# Reading an antibody interface on ZapA, mutation by mutation

An aspartate sits on a helix of ZapA, a cell division protein from Rhodothalassium salexigens, with an antibody's arginine, tyrosine and histidine side chains gathered around it. Every structure and binding change described here is a computational prediction, with nothing measured.

The target sequence: MGQITLHVNNRPYTLACRDGEEAQLVYLAAYVDDRINELIQKVGQVGEERLLLMTALLLADEMQEMQRGYGVVNADDAADKVTDAARSVEALVERLRQAS

The starting antibody Fv: VH: QVQLQESGPGLVKPSETLSLTCTVSGGSISSGSRYWGWIRQPPGKGLEWIGSIYGLGNTLYNPSLKSRVTISVDTSKNQFSLKMNSMTAADTAVYYCARRSRLPSPSRIYSHLPYFDYWGQGTLVTVSS VL: QSALTQPPSVSGAPGQRVAISCTGSSAFMSNRGFLHWYQQLPRTAPKLLIYGSRFRPSGVPDRFSGSQSGTSASLVITGLQPEDEADYFCQSFDLKSGIFVFGTGTKVTVL

Modelled complex:
Amino acid sequence: MGQITLHVNNRPYTLACRDGEEAQLVYLAAYVDDRINELIQKVGQVGEERLLLMTALLLADEMQEMQRGYGVVNADDAADKVTDAARSVEALVERLRQAS
Amino acid sequence: QVQLQESGPGLVKPSETLSLTCTVSGGSISSGSRYWGWIRQPPGKGLEWIGSIYGLGNTLYNPSLKSRVTISVDTSKNQFSLKMNSMTAADTAVYYCARRSRLPSPSRIYSHLPYFDYWGQGTLVTVSS
Amino acid sequence: QSALTQPPSVSGAPGQRVAISCTGSSAFMSNRGFLHWYQQLPRTAPKLLIYGSRFRPSGVPDRFSGSQSGTSASLVITGLQPEDEADYFCQSFDLKSGIFVFGTGTKVTVL
């Protein structure tokens, strides 16, 4: 059991890591970082905690989609889910803005 | 549009270190999609992935090369670099730098896939005495 | 020893259909949508032709198509044209090991 430093949204995070899992964690961090940078292009810099929360919610929504079937069912269904996820994120951001 | 250009020596002696730089123009290396890689191709042969750098600090290397390869980024120069130690004749190849952008996809499952859609022109590196 | 195997060559006359297979171990073929195809014209850099097993980047003609089933993938060129004479490579990525791998390559000859 060792440590690994991952970079997400230009910040380092040091985590415990099992031997042999380093490469997978590096790529997962790269994946999350890419999703956050995509979100910044859509919603702007709304704060790191909000961006991380939004990313986690999008990934959870995509996980539900995968549980309904083997990946994307067809192009039209995939497009609808992307649109719905974006609308859900926008509604969540609005609720968070109002609560603060 | 984003463009990539490799630069560095065309000739390296056996046992020496190769140092190549990829200059990024038409966009920032530190923003947008930040998946950067090095790939090589021996003359008349196939493509071999050397390594990638993600988000300016996350690196992955081909296990067969990992002990002698380092990839780094210089954001002030908008460049990323390859260093490869202990060069041999078997390392003679065209070296490419490359980038992945976010291509359109109907599903987010497919929207962040690990491919390379932007490539430099390549630079031939010969290892010879 | 390549993790992704392609036939060394295929050929066809103009207007014909050719297919290029890409096969490999489950480590590289079980991740749906992680198989991509590249075209490399003589003395040029590779160009992404198909990503996510079946999607075309902008500018790639619709006579190029890709599919994946099990541990096998296929690139199909319909309406073969002289400018399609090139080397074609599949590429995959193993999420667990973080390794990119390219296929052995296939030379397409237009007769």
């Amino acid at each position: 059991m060792g440590q690994i430093t991952l970079h997400v949204n230009n910040r380092p995070y040091t985590l415990a890591c099992r031997d042999g899992e380093e490469a997978q964690l590096v790529y997962l961090a790269a994946y999350v970082d890419d999703r956050i940078n995509e979100l910044i292009q859509k919603v702007g810099q709304v704060g790191e905690e909000r961006l991380l929360l939004m990313t986690a919610l999008l990934l959870a929504d995509e996980m539900q989609e995968m549980q309904r079937g083997y990946g994307v069912v067809n192009a039209d269904d995939a497009a609808d889910k992307v649109t719905d996820a974006a609308r859900s994120v926008e509604a969540l951001v609005e609720r968070l803005r109002q609560a603060s | 549009q984003v463009q990539l250009q490799e630069s560095g020596p065309g000739l390296v002696k056996p046992s020496e270190t190769l140092s190549l730089t990829c200059t990024v123009s038409g966009g920032s290396i530190s923003s947008g999609s930040r998946y950067w890689g090095w790939i090589r191709q021996p003359p008349g042969k196939g493509l071999e992935w050397i390594g990638s750098i993600y988000g300016l600090g996350n690196t992955l290397y081909n296990p067969s090369l990992k002990s002698r390869v380092t990839i780094s980024v210089d954001t002030s120069k908008n460049q990323f670099s390859l260093k490869m130690n202990s060069m041999t004749a078997a390392d003679t190849a065209v070296y490419y730098c490359a980038r992945r952008s976010r291509l359109p996809s109907p599903s987010r499952i497919y929207s962040h896939l690990p491919y390379f859609d932007y490539w430099g022109q390549g630079t031939l590196v010969t290892v010879s005495s | 020893q390549s993790a992704l195997t392609q036939p060394p060559s295929v050929s066809g006359a103009p207007g014909q259909r050719v297919a290029i297979s890409c096969t490999g171990s489950s480590a590289f073929m079980s991740n749906r949508g992680f198989l991509h195809w590249y075209q490399q014209l003589p003395r040029t850099a590779p160009k992404l032709l198909i990503y996510g097993s079946r999607f075309r980047p902008s500018g790639v003609p619709d006579r190029f198509s890709g599919s994946q089933s099990g541990t096998s993938a296929s690139l199909v060129i319909t309406g073969l044209q002289p400018e399609d004479e090139a080397d074609y490579f599949c590429q995959s990525f193993d999420l667990k090991s973080g390794i990119f791998v390219f296929g052995t390559g296939t030379k397409v000859t237009v007769l």

That aspartate is target D34. Numbering runs sequentially along each chain, and antibody residues are marked heavy or light. Each mutant is compared with the working design, the best one so far.

## 1. Heavy P106→D

Problem: What happens when P106→D puts an acid in heavy CDR-H3?

Solution: It is predicted to be very harmful. The proline only grazes target A75, A78, A79 and V82. The mutant cannot be placed reliably on the target, so its contacts offer no explanation.

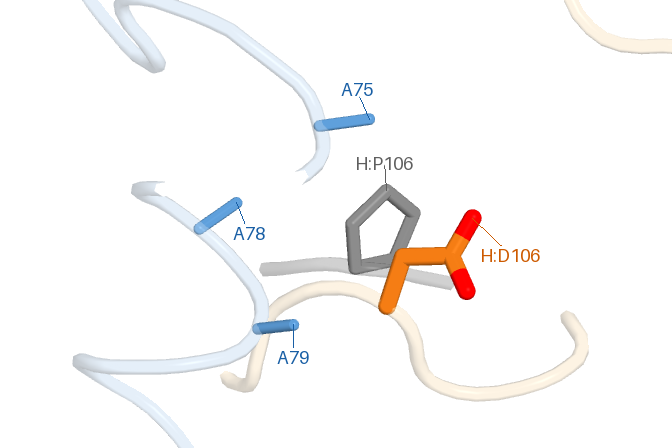
Heavy P106→D overlaid on the earlier pose near target A75, A78 and A79, with the old side chain gray, the new one orange and the target blue. Here and below, any dashes link polar atoms that lie close in one sampled model; the text goes by what most predictions agree on, which may be fewer bonds.

## 2. Heavy S33→L

Problem: How does the bulkier S33→L fare in heavy CDR-H1?

Solution: The mutation is predicted to be harmful. Serine makes no lasting contact, while leucine brushes target D34 and N37, polar neighbors for a greasy side chain. Heavy R34 also loses its hydrogen bond to target N10, which may be the real cost.

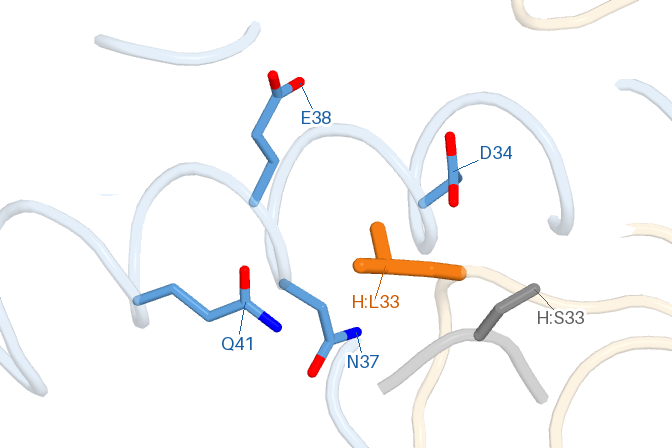
Heavy S33→L beside target D34, N37, E38 and Q41.

## 3. Heavy P106→L

Problem: What about a hydrophobic replacement, heavy P106→L?

Solution: This is predicted to be very harmful. Leucine might seem suited to the target alanines and valine that proline skims, but no dependable binding pose emerges.

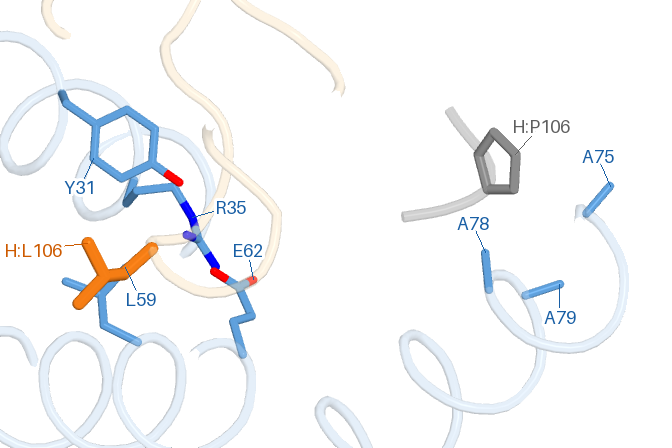
Heavy P106→L overlaid on the earlier pose near target L59, E62, A75 and A79.

## 4. Heavy Y54→P

Problem: What does Y54→P do in heavy CDR-H2?

Solution: The change is predicted to be harmful. Tyrosine rests against target A30, and with proline the pose becomes uncertain. Proline has less reach and constrains the backbone, and either could contribute.

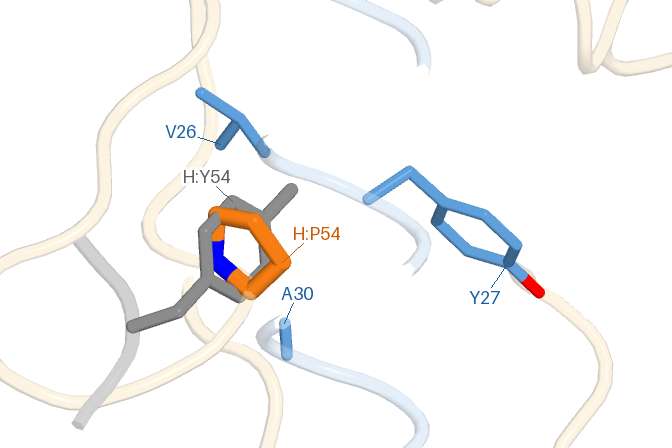
Heavy Y54→P near target V26, Y27 and A30.

## 5. Heavy L60→V

Problem: Does shortening a CDR-H2 side chain with heavy L60→V matter?

Solution: Yes, it is predicted to be harmful. Both residues touch target A23 and V26, so the partners alone don't explain it. Valine, a carbon shorter, may fill this hydrophobic patch less snugly.

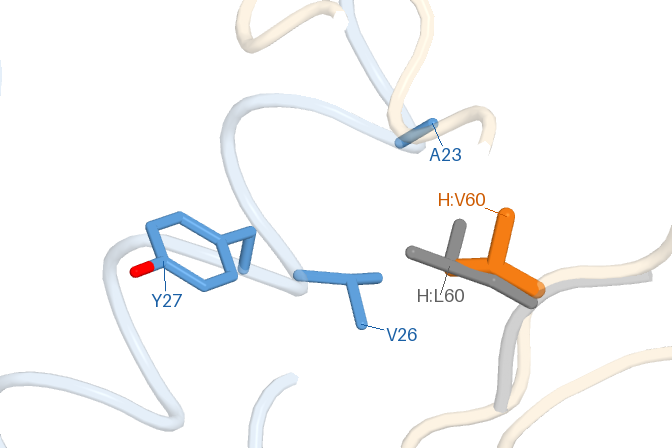
Heavy L60→V near target A23, V26 and Y27.

## 6. Heavy P106→F

Problem: How does an aromatic ring fare, with heavy P106→F?

Solution: The ring is predicted to be very harmful. Proline's light touch on the target gives way to an unreliable pose, leaving no specific clash to blame.

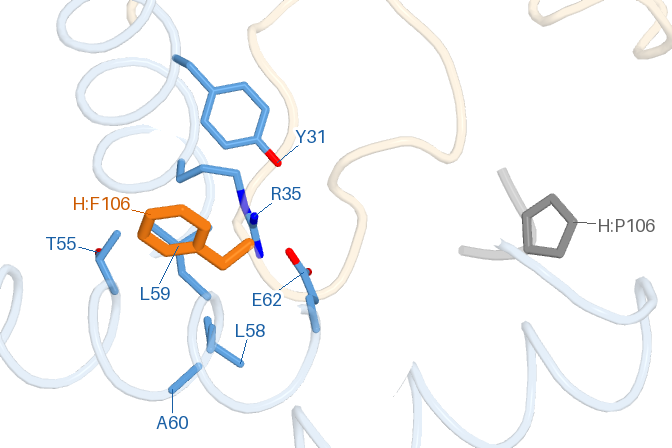
Heavy P106→F overlaid on the earlier pose near target Y31, R35, L59 and E62.

## 7. Heavy Y35→I

Problem: What follows when Y35→I makes this heavy CDR-H1 residue aliphatic?

Solution: Isoleucine is predicted to be harmful. Tyrosine lies against target A30 and D34 and hydrogen bonds to the A30 backbone. Isoleucine, shorter and lacking a hydroxyl, keeps none of this.

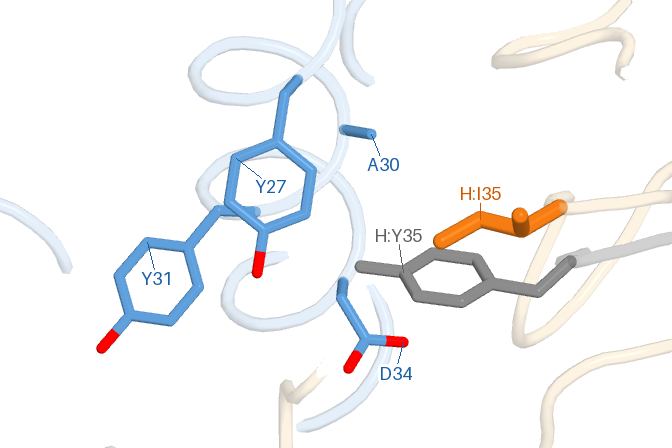
Heavy Y35→I near target Y27, A30, Y31 and D34.

## 8. Heavy R102→G

Problem: What if R102→G removes a side chain from heavy CDR-H3?

Solution: The removal is predicted to be harmful. Arginine stretches along target D34, N37 and E38, forming a salt bridge with D34. Glycine loses these contacts and the pose shifts, suggesting that the arginine helps anchor the antibody on this acidic stretch.

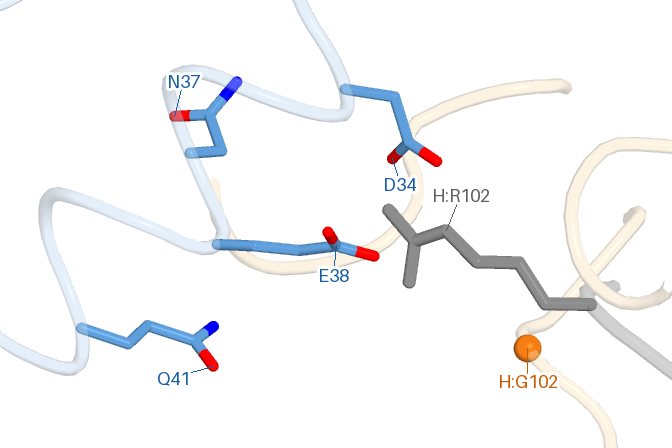
Heavy R102→G near target D34, N37, E38 and Q41.

## 9. Heavy P106→T

Problem: How does the small, polar heavy P106→T compare?

Solution: Threonine is predicted to be very harmful, and again the pose is unresolved. Since proline scarcely meets the target, its role in this design may lie in shaping the loop.

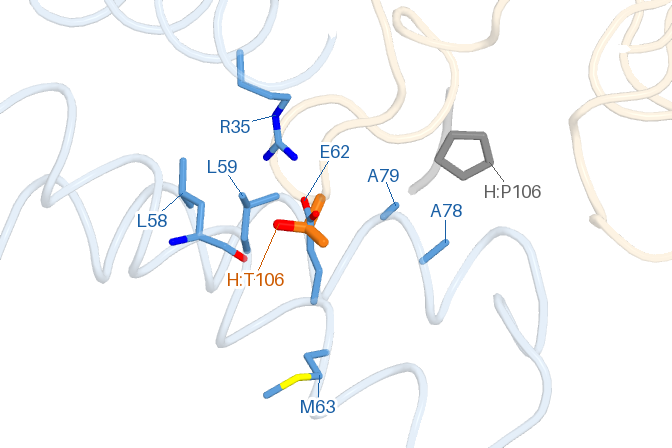
Heavy P106→T overlaid on the earlier pose near target L59, E62, A78 and A79.

## 10. Light R32→P

Problem: What does R32→P do in light CDR-L1?

Solution: It is predicted to be helpful, and this mutant becomes the working design. Neither residue holds a contact with the target. However, light L95, already against target Y27, now also meets Q24 and L28. The benefit appears indirect, perhaps from a stiffer loop or the removed charge.

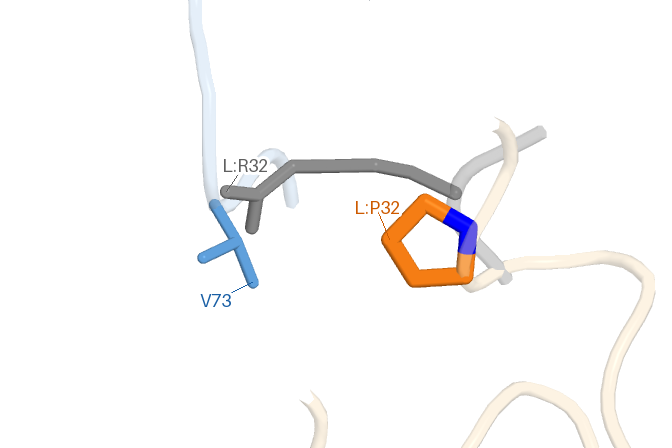
Light R32→P with target V73, the earlier antibody overlaid on the mutant's pose.

## 11. Heavy Y54→M

Problem: How does a flexible side chain fare in CDR-H2, with heavy Y54→M?

Solution: Methionine is predicted to be helpful and is carried forward alongside light P32. It covers target Y27 and A30, as tyrosine does in the preceding design. Elsewhere, the heavy G57 backbone gains a hydrogen bond to target H7, and heavy R102 gains one to target Q41. Unlike proline, methionine offers both reach and flexibility, which may let the interface settle.

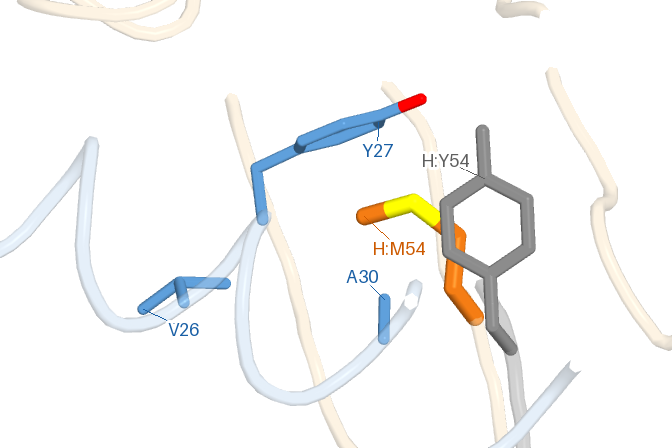
Heavy Y54→M near target V26, Y27 and A30.

## 12. Heavy Y35→V

Problem: What does the compact heavy Y35→V do to the new working design?

Solution: Valine is predicted to be very harmful. It loses tyrosine's hold on target A30 and D34. Hydrogen bonds from heavy G57, R102 and H112 to target H7, Q41 and D34, respectively, also disappear. A new salt bridge from heavy R102 to target E38 and a backbone bond from heavy H112 to target Y27 apparently cannot compensate.

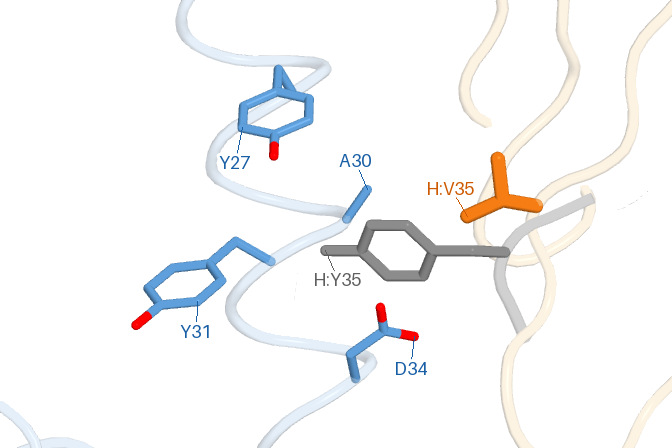
Heavy Y35→V near target Y27, A30, Y31 and D34.

## 13. Heavy I109→V

Problem: Does trimming CDR-H3 with heavy I109→V matter?

Solution: The trim is predicted to be harmless, with no clear gain, so isoleucine stays. Both residues lean on target M66, and the smaller hydrophobe seems sufficient.

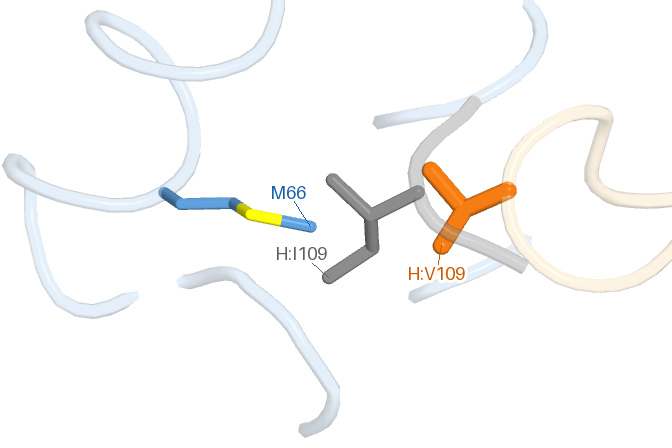
Heavy I109→V beside target M66.

## 14. Heavy G32→Y

Problem: What happens when G32→Y adds a large ring to heavy CDR-H1?

Solution: The addition is predicted to be very harmful. Tyrosine presses against target N37 and Q41, which glycine only skims, and heavy S33 and H112 gain contacts with target D34 and Y27, respectively. But heavy R34 loses its hydrogen bond to target N10 and its salt bridge to D33, while heavy Y35 slips off target D34. The bulk probably displaces the loop from more valuable partners.

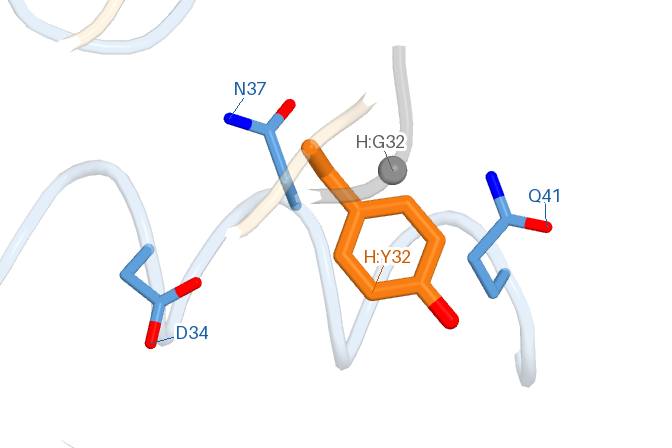
Heavy G32→Y near target D34, N37 and Q41.

## 15. Heavy H112→R

Problem: What does a full positive charge do in CDR-H3, with heavy H112→R?

Solution: The mutation is predicted to be very harmful. Histidine nestles among target Y31, D34, R35 and E38, hydrogen bonding to both acids. Arginine forms salt bridges with those acids but brings its charge close to target R35. Heavy R34 and R102 also lose their hydrogen bonds to target N10 and Q41. Repulsion and extra length may outweigh the new pairings.

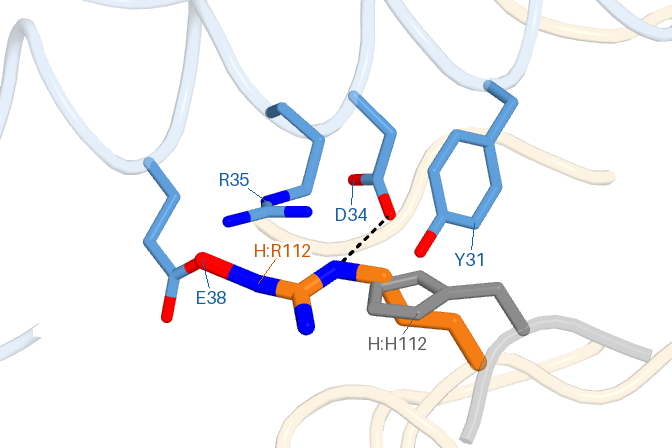
Heavy H112→R among target Y31, D34, R35 and E38.

## 16. Heavy P106→R

Problem: How does the long, basic heavy P106→R fare?

Solution: Arginine is predicted to be harmless, and the working design keeps proline. Proline here grazes target A79, whereas arginine grazes N74 and A75. Proline is therefore not indispensable, though these faint contacts don't explain why. The other replacements were made in the starting design, so either arginine itself or the intervening mutations could account for the difference.

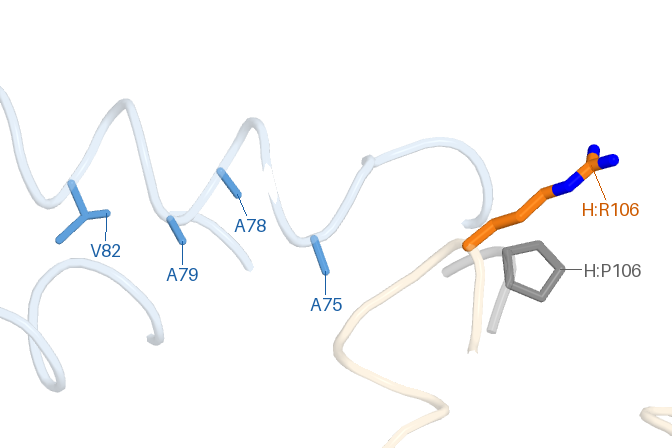
Heavy P106→R near target A75, A78, A79 and V82.

## 17. Heavy Y35→R

Problem: What comes of exchanging a CDR-H1 ring for a charge, with heavy Y35→R?

Solution: The exchange is predicted to be very harmful. Arginine forms a salt bridge with target D34 but gives up tyrosine's packing and its bond to the A30 backbone. Heavy R102 switches its salt bridge from target D34 to E38 and loses Q41, while heavy H112 loses its hydrogen bond to D34. Despite small gains at target V26 and Y27, the newcomer seems to disrupt an already occupied site.

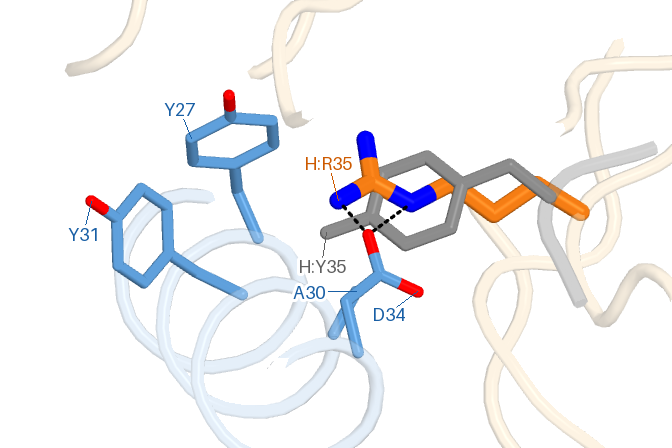
Heavy Y35→R near target Y27, A30, Y31 and D34.

## What ZapA wants from a binder

The best design carries light R32→P / heavy Y54→M. It has a confidently modelled interface and is predicted to bind far better than the start.

Its sequence: VH: QVQLQESGPGLVKPSETLSLTCTVSGGSISSGSRYWGWIRQPPGKGLEWIGSIMGLGNTLYNPSLKSRVTISVDTSKNQFSLKMNSMTAADTAVYYCARRSRLPSPSRIYSHLPYFDYWGQGTLVTVSS VL: QSALTQPPSVSGAPGQRVAISCTGSSAFMSNPGFLHWYQQLPRTAPKLLIYGSRFRPSGVPDRFSGSQSGTSASLVITGLQPEDEADYFCQSFDLKSGIFVFGTGTKVTVL

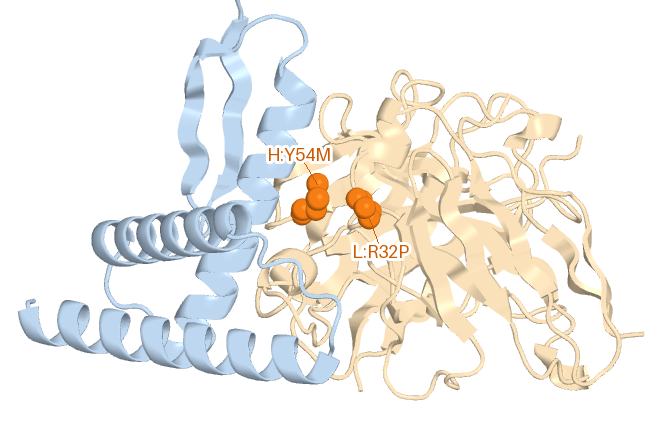
The final complex, with the target pale blue, the antibody pale orange and the side chains that differ from the start as orange spheres.

Around target D34, the predictions favor tyrosine at heavy 35, arginine at heavy 102 and histidine at heavy 112. Heavy R100 also pairs with D34, and heavy R34 and N58 reach target D33, N10 and H7, though these positions go unmutated.

Along target A23 to A30, they favor hydrophobic side chains with reach: methionine at heavy 54 and leucine at heavy 60, supported by heavy P114 and light F93 and L95 around target Y27. Proline at light 32 appears to help indirectly, and either isoleucine or valine at heavy 109 suits target M66.

The predictions discourage bulk at heavy 32 and 33, proline at heavy 54, and extra arginines at heavy 35 or 112, even where they make salt bridges. At heavy 106, proline is the cautious choice, with arginine the only tolerated alternative among those tried.